Mutating a helical minibinder against a Shewanella ankyrin repeat protein

The starting design is a 75-residue minibinder with two helices, the second of which lies along the target and supplies most of the interface. The target is an ankyrin repeat domain-containing protein from an unclassified Shewanella, possibly just one domain of it.

Target sequence: MKKLSFIIGALFLHLSLTPTANAGDSSTFSTQDIIGFHNAASRGKVDELTVYIDRGIDINIVEWNQNDTALIKAAKFCQVPIATILLDKGADKAIKNDSDKNALDYALESSFHKGCPELAELLN

Starting binder: SIAKRLKVILEEQIDANFDIVDEARAANAENPSEELDNTILSALTAIYILFSELYEVGKIIAAEEAAEEEGGGGQ

On the binder's second helix, D37, I40, L41, L44 and I47 follow the target helix bearing Q32, I35 and N39. Binder Y48 hydrogen bonds to the target's loop residues E63 and N65, and binder F51, L54 and Y55 gather around target F77. From the first helix, D15 forms a salt bridge with target R43, F18 rests against target N39, R43 and K45, and R25 reaches target E48 and Y52.

All the structures here are computed, and so is every verdict on whether a mutation strengthens, weakens or maintains binding; nothing is measured. Each round mutates the best design so far, which I call the template.

Round 1 is Y48H, which gives a better predicted binder. The tyrosine hydrogen bonds to target E63 and N65, whereas the histidine keeps only the bond to E63 while still lying against both. The smaller polar ring may fit this loop more comfortably, though the contacts alone don't explain the gain. H48 joins the template.

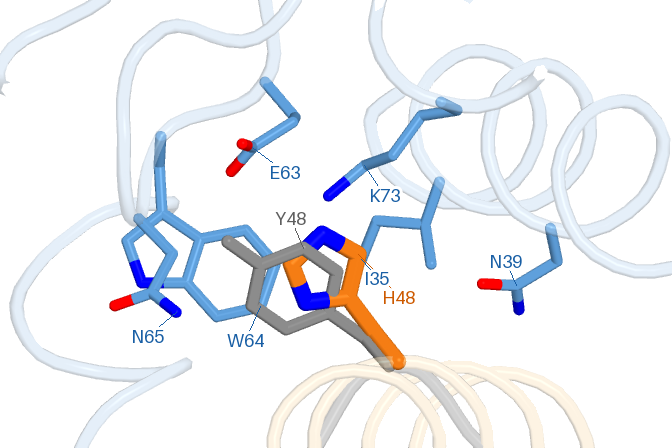
Y48H near target E63, W64 and N65, with the old binder laid onto the new pose, the old side chain gray, the new one orange and target residues blue. In every panel, a dashed line is a polar contact in that particular model; the discussion ignores those that don't recur across predictions.

In round 2, K7L leaves predicted binding about the same. The lysine leans on target F112, while the leucine has no lasting contact, and a salt bridge appears between binder E11 and target R43. Either these changes offset each other or neither matters much. The template keeps K7.

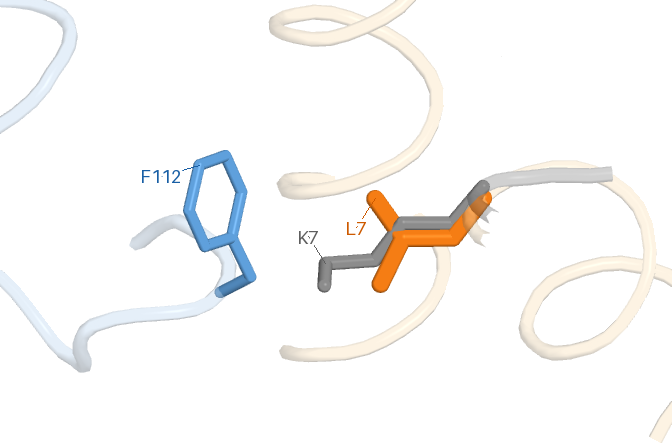
K7L beside target F112.

Round 3 combines I14V+L54I and is predicted to destabilize the complex. Position 14 only grazes target R43 with either residue. L54, however, sits against target F77 and F112, which the isoleucine hardly reaches. Branching closer to the backbone plausibly spoils the fit to those rings, but the two mutations aren't tested separately. Neither is kept.

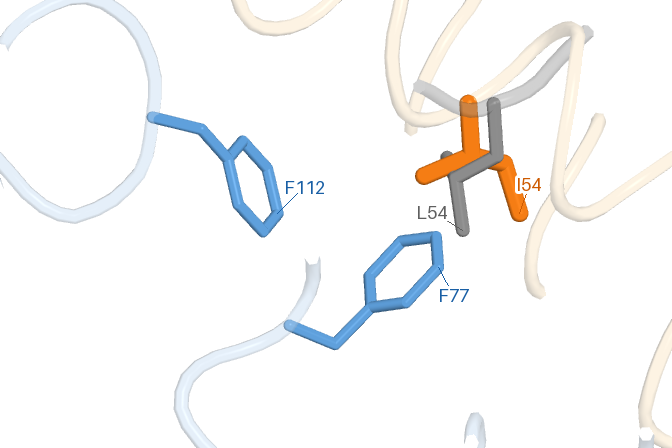
L54I with target F77 and F112.

L50I, in round 4, makes a poorer predicted binder and is dropped. Neither side chain has a steady contact with the target, yet the pose shifts and binder L54 loses target F112. The effect is presumably indirect, perhaps through the way the binder's helices pack together.

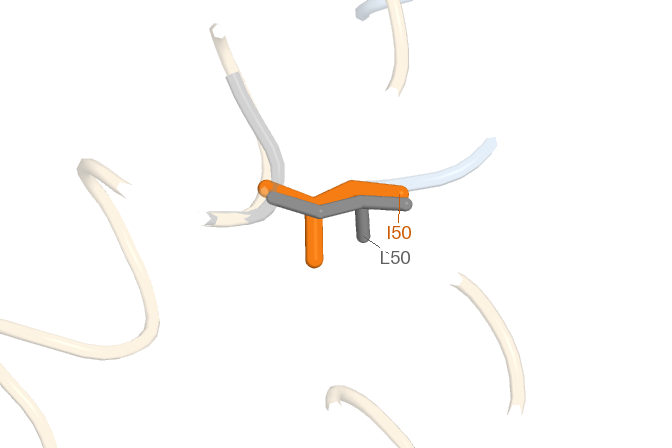
L50I, with the old binder laid onto the new pose and no target residue near enough to draw.

Round 5 tries F18D, and the result is a poorer predicted binder. The phenylalanine covers target N39, R43 and K45. The aspartate forms salt bridges with R43 and K45 but gives up N39 and the packing on K45, while binder S52 gains a hydrogen bond to target N65. Exposed charge pairs compete with water, so they may not repay the loss of a broad ring. F18 stays.

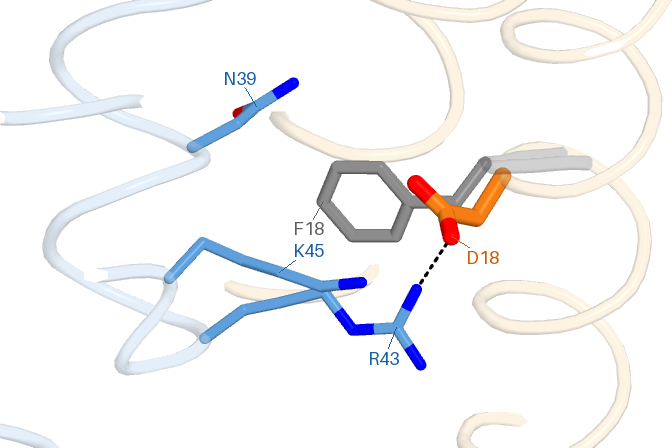
F18D among target N39, R43 and K45.

With E53L in round 6, the predicted stability of the complex is essentially unchanged. Neither residue holds a contact with the target, so the extra hydrophobic surface seems to have no partner. Binder K59 loses its contact with target S111 at no evident cost, and the template stays as it is.

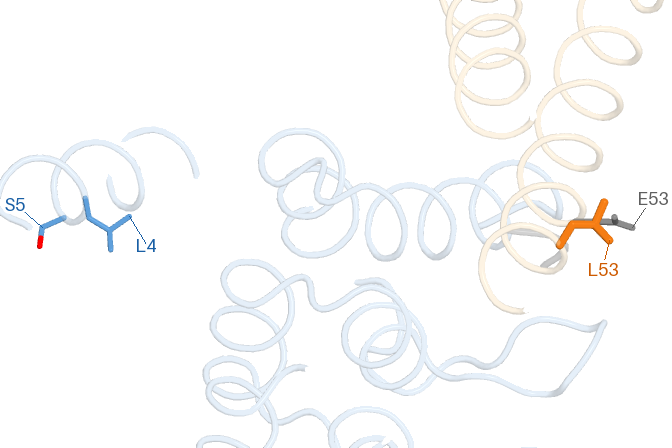
E53L with target L4 and S5.

Round 7, I40F+L54K, is predicted to destabilize the complex severely. In the template, I40 rests on target Q32 and L54 on target F77 and F112. The variant can't be placed with confidence, so there are no new contacts to read. A bulky ring might crowd Q32, and a charge might sit badly among aromatics, but either or both could be responsible. The pair is discarded.

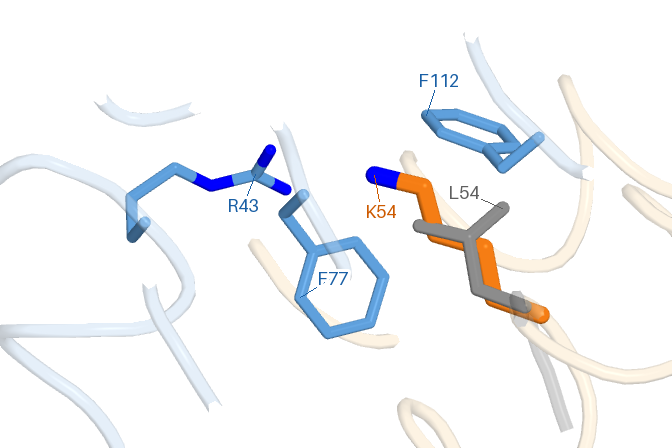
L54K near target R43, F77 and F112, with the variant laid onto the template's pose.

In round 8, L41K yields a far poorer predicted binder. The leucine lies against target Q32, and with lysine the model finds no reliable binding arrangement. A likely reason is that this spot is partly shielded from water, which suits a nonpolar side chain and penalizes an unpaired charge. L41 is retained.

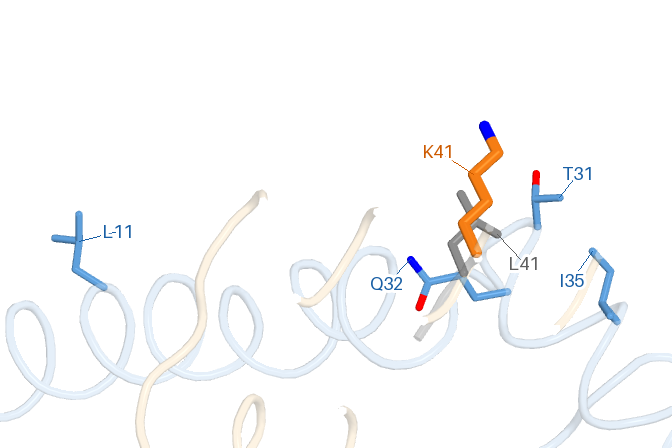
L41K near target T31, Q32 and I35.

Round 9 brings F18Y, which is predicted to stabilize the complex. Like phenylalanine, tyrosine lies against target R43 and K45, but the packing on target N39 gives way to a hydrogen bond with its backbone. Read alongside F18D, this suggests that a polar group helps here provided the ring remains. The template now carries Y48H+F18Y.

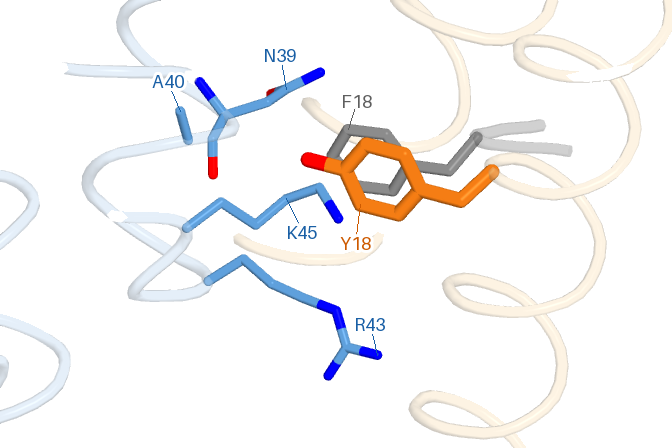
F18Y with target N39, A40, R43 and K45.

D37Q+I47L, in round 10, is a poorer predicted binder. D37 has a backbone hydrogen bond with target Q32 and I47 rests on target N39, and both replacements only brush those partners. New packing of binder I14 on target R43 and binder F51 on target N39 apparently fails to compensate. The loss can't be assigned to one mutation, and neither goes forward.

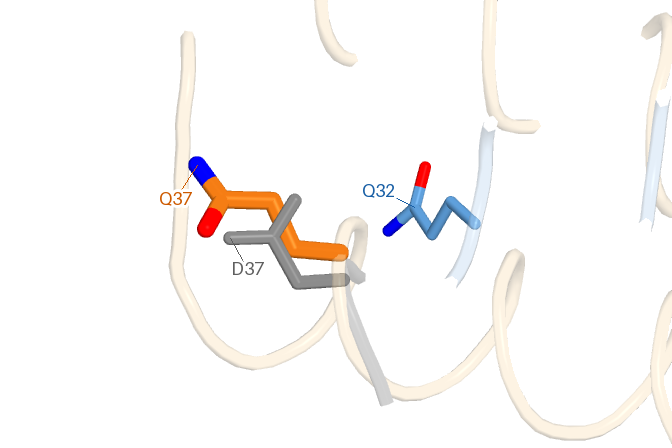
D37Q next to target Q32.

Round 11 pairs T45I+S52N and produces a better predicted binder. T45 scarcely meets target I35 and W64, whereas I45 settles against the tryptophan. S52 is only just in reach of target N65, whereas the longer N52 hydrogen bonds to it. Binder H48 also switches its hydrogen bond from target E63 to N65. Both new side chains suit their partners, one nonpolar and one polar, but their shares of the gain are unknown. Both enter the template.

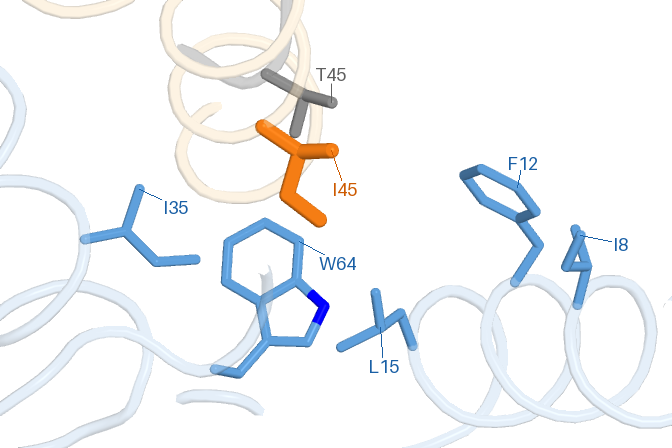
T45I with target I35 and W64, along with I8, F12 and L15.

In round 12, D15W is predicted to destabilize the complex greatly. The aspartate's salt bridge with target R43 is replaced by tryptophan packing on target R43 and F77. Binder Y18 also loses its hydrogen bond to the target N39 backbone and its contact with target K45. The large ring seems to cost both a charge pair and its neighbor's fit, so D15 remains.

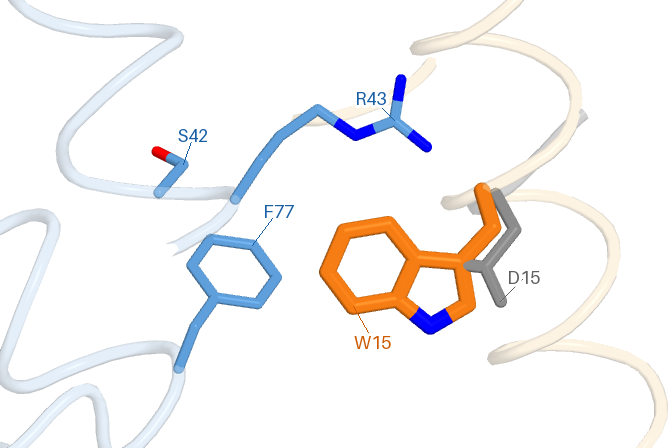
D15W near target S42, R43 and F77, with the old binder laid onto the new pose.

Round 13 tests I47Q+E65K, giving a poorer predicted binder. Q47 hydrogen bonds to target N39 where I47 packs against it, and K65 loses the contact that binder E65 makes with target H113. Binder F51 picks up target N39, but binder N52 loses its bond to target N65. Either mutation could be the cause, and the new hydrogen bond isn't enough to carry the pair, which is set aside.

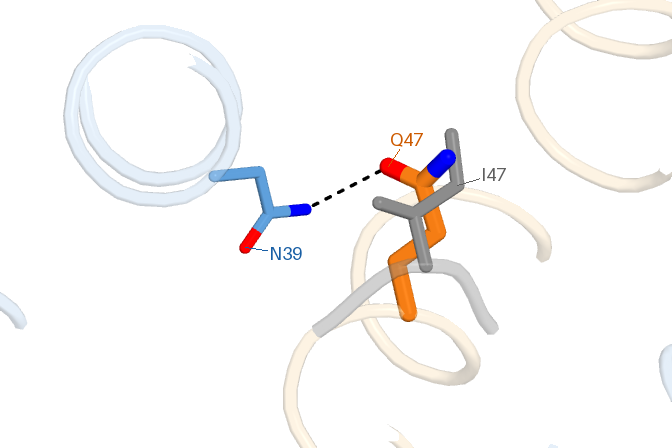
I47Q beside target N39.

L44A, in round 14, is a much poorer predicted binder. L44 fits against target Q32 and I35 and has a backbone hydrogen bond with target N39. The alanine variant has no dependable pose. Trimming the side chain to a methyl probably leaves a gap where the helices meet, which points to L44 as an anchor. The template keeps it.

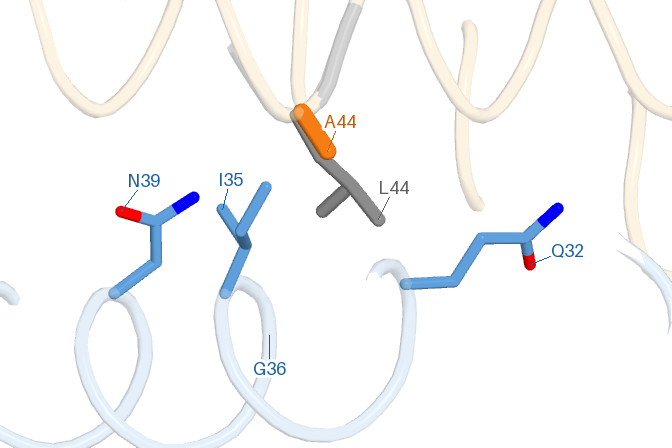
L44A with target Q32, I35, G36 and N39, the variant laid onto the template's pose.

Round 15 introduces R25F, and a large destabilization of the complex is predicted. The arginine forms a salt bridge with target E48. The phenylalanine instead lies against target Q32, I35 and G36, with the binder in a different pose. That suggests the charge pair helps set the binder's orientation, though the ring may also pull it elsewhere. R25 stays.

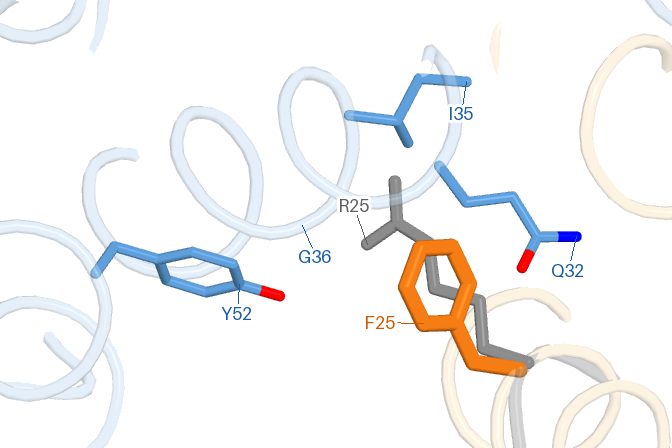
R25F with target Q32, I35, G36 and Y52, the old binder laid onto the new pose.

In round 16, E34D makes no real difference to predicted binding. Neither acid keeps a contact with the target, so shortening the side chain while preserving its charge has little to disturb. It isn't adopted.

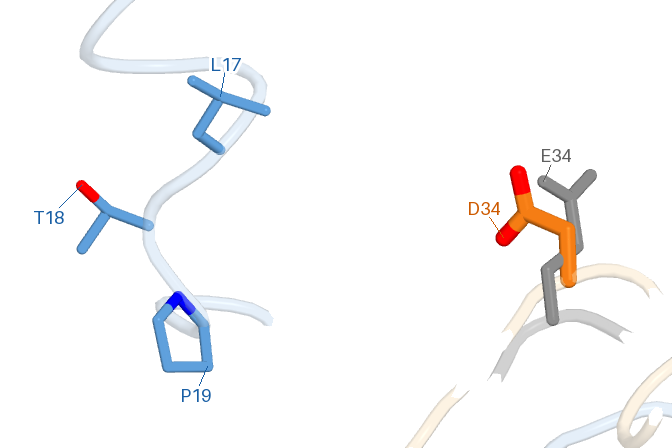
E34D with target L17, T18 and P19.

Round 17 is L41M, which is about as good a predicted binder as the template. Methionine extends the leucine's contact with target Q32 to T31 and I35, and binder K59 regains target S111. The broader contact brings no clear benefit, perhaps because methionine gives up more flexibility on binding. Together with L41K, this suggests the position accepts a nonpolar substitute but not a positive charge. L41 remains.

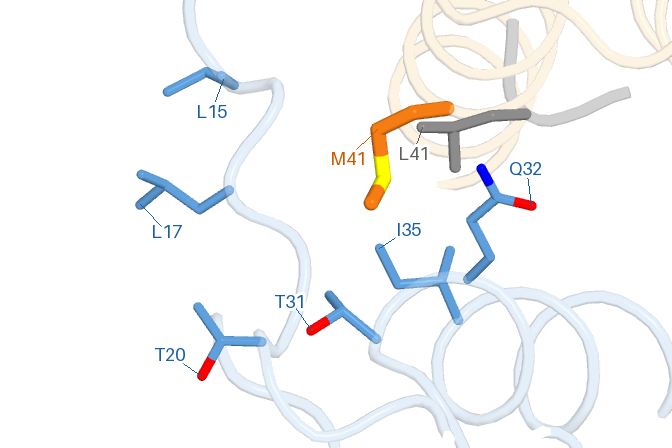
L41M near target T31, Q32 and I35.

The best design overall is therefore the template from round 11, carrying F18Y+T45I+Y48H+S52N. It is a far better predicted binder than the starting design, and its interface is modelled with confidence.

Final binder: SIAKRLKVILEEQIDANYDIVDEARAANAENPSEELDNTILSALIAIHILFNELYEVGKIIAAEEAAEEEGGGGQ

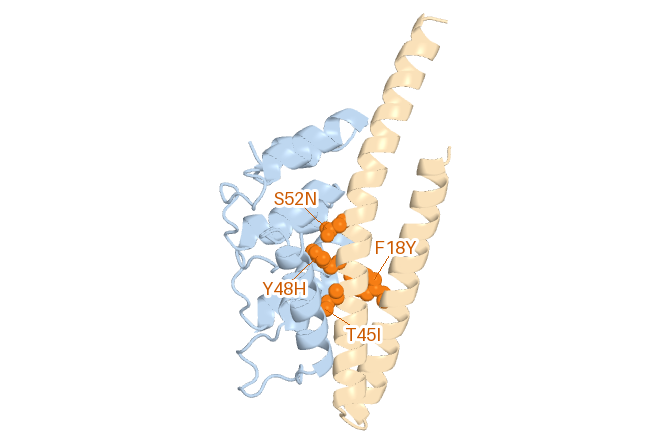
The whole final complex, with the target pale blue, the binder pale orange and the side chains that differ from the start as orange spheres.

For this target, the predictions favor nonpolar side chains along the Q32 to N39 helix, with leucine at binder position 44 and leucine or methionine at 41. I40, I47 and L54 look worth keeping, as does D37, although each is changed only as part of a pair. Binder F51 and Y55 cover target F77 and its neighbors throughout the best design's model but are never tested.

On the first helix, the predictions favor an acid at 15 for target R43, an arginine at 25 for target E48, and a tyrosine at 18, which combines ring packing with a hydrogen bond to the target N39 backbone. At the target's E63 to N65 loop, they favor histidine at binder 48, plus the combination of isoleucine at 45 against W64 and asparagine at 52 bonded to N65.

The changes to avoid, by these predictions, are replacing either first-helix salt bridge with an aromatic ring, putting lysine at 41, shrinking L44 and trading the ring at 18 for an acid. The substitutions tried at binder positions 7, 34 and 53 are neutral, but L50I shows that a residue with no target contact can still affect the modelled pose.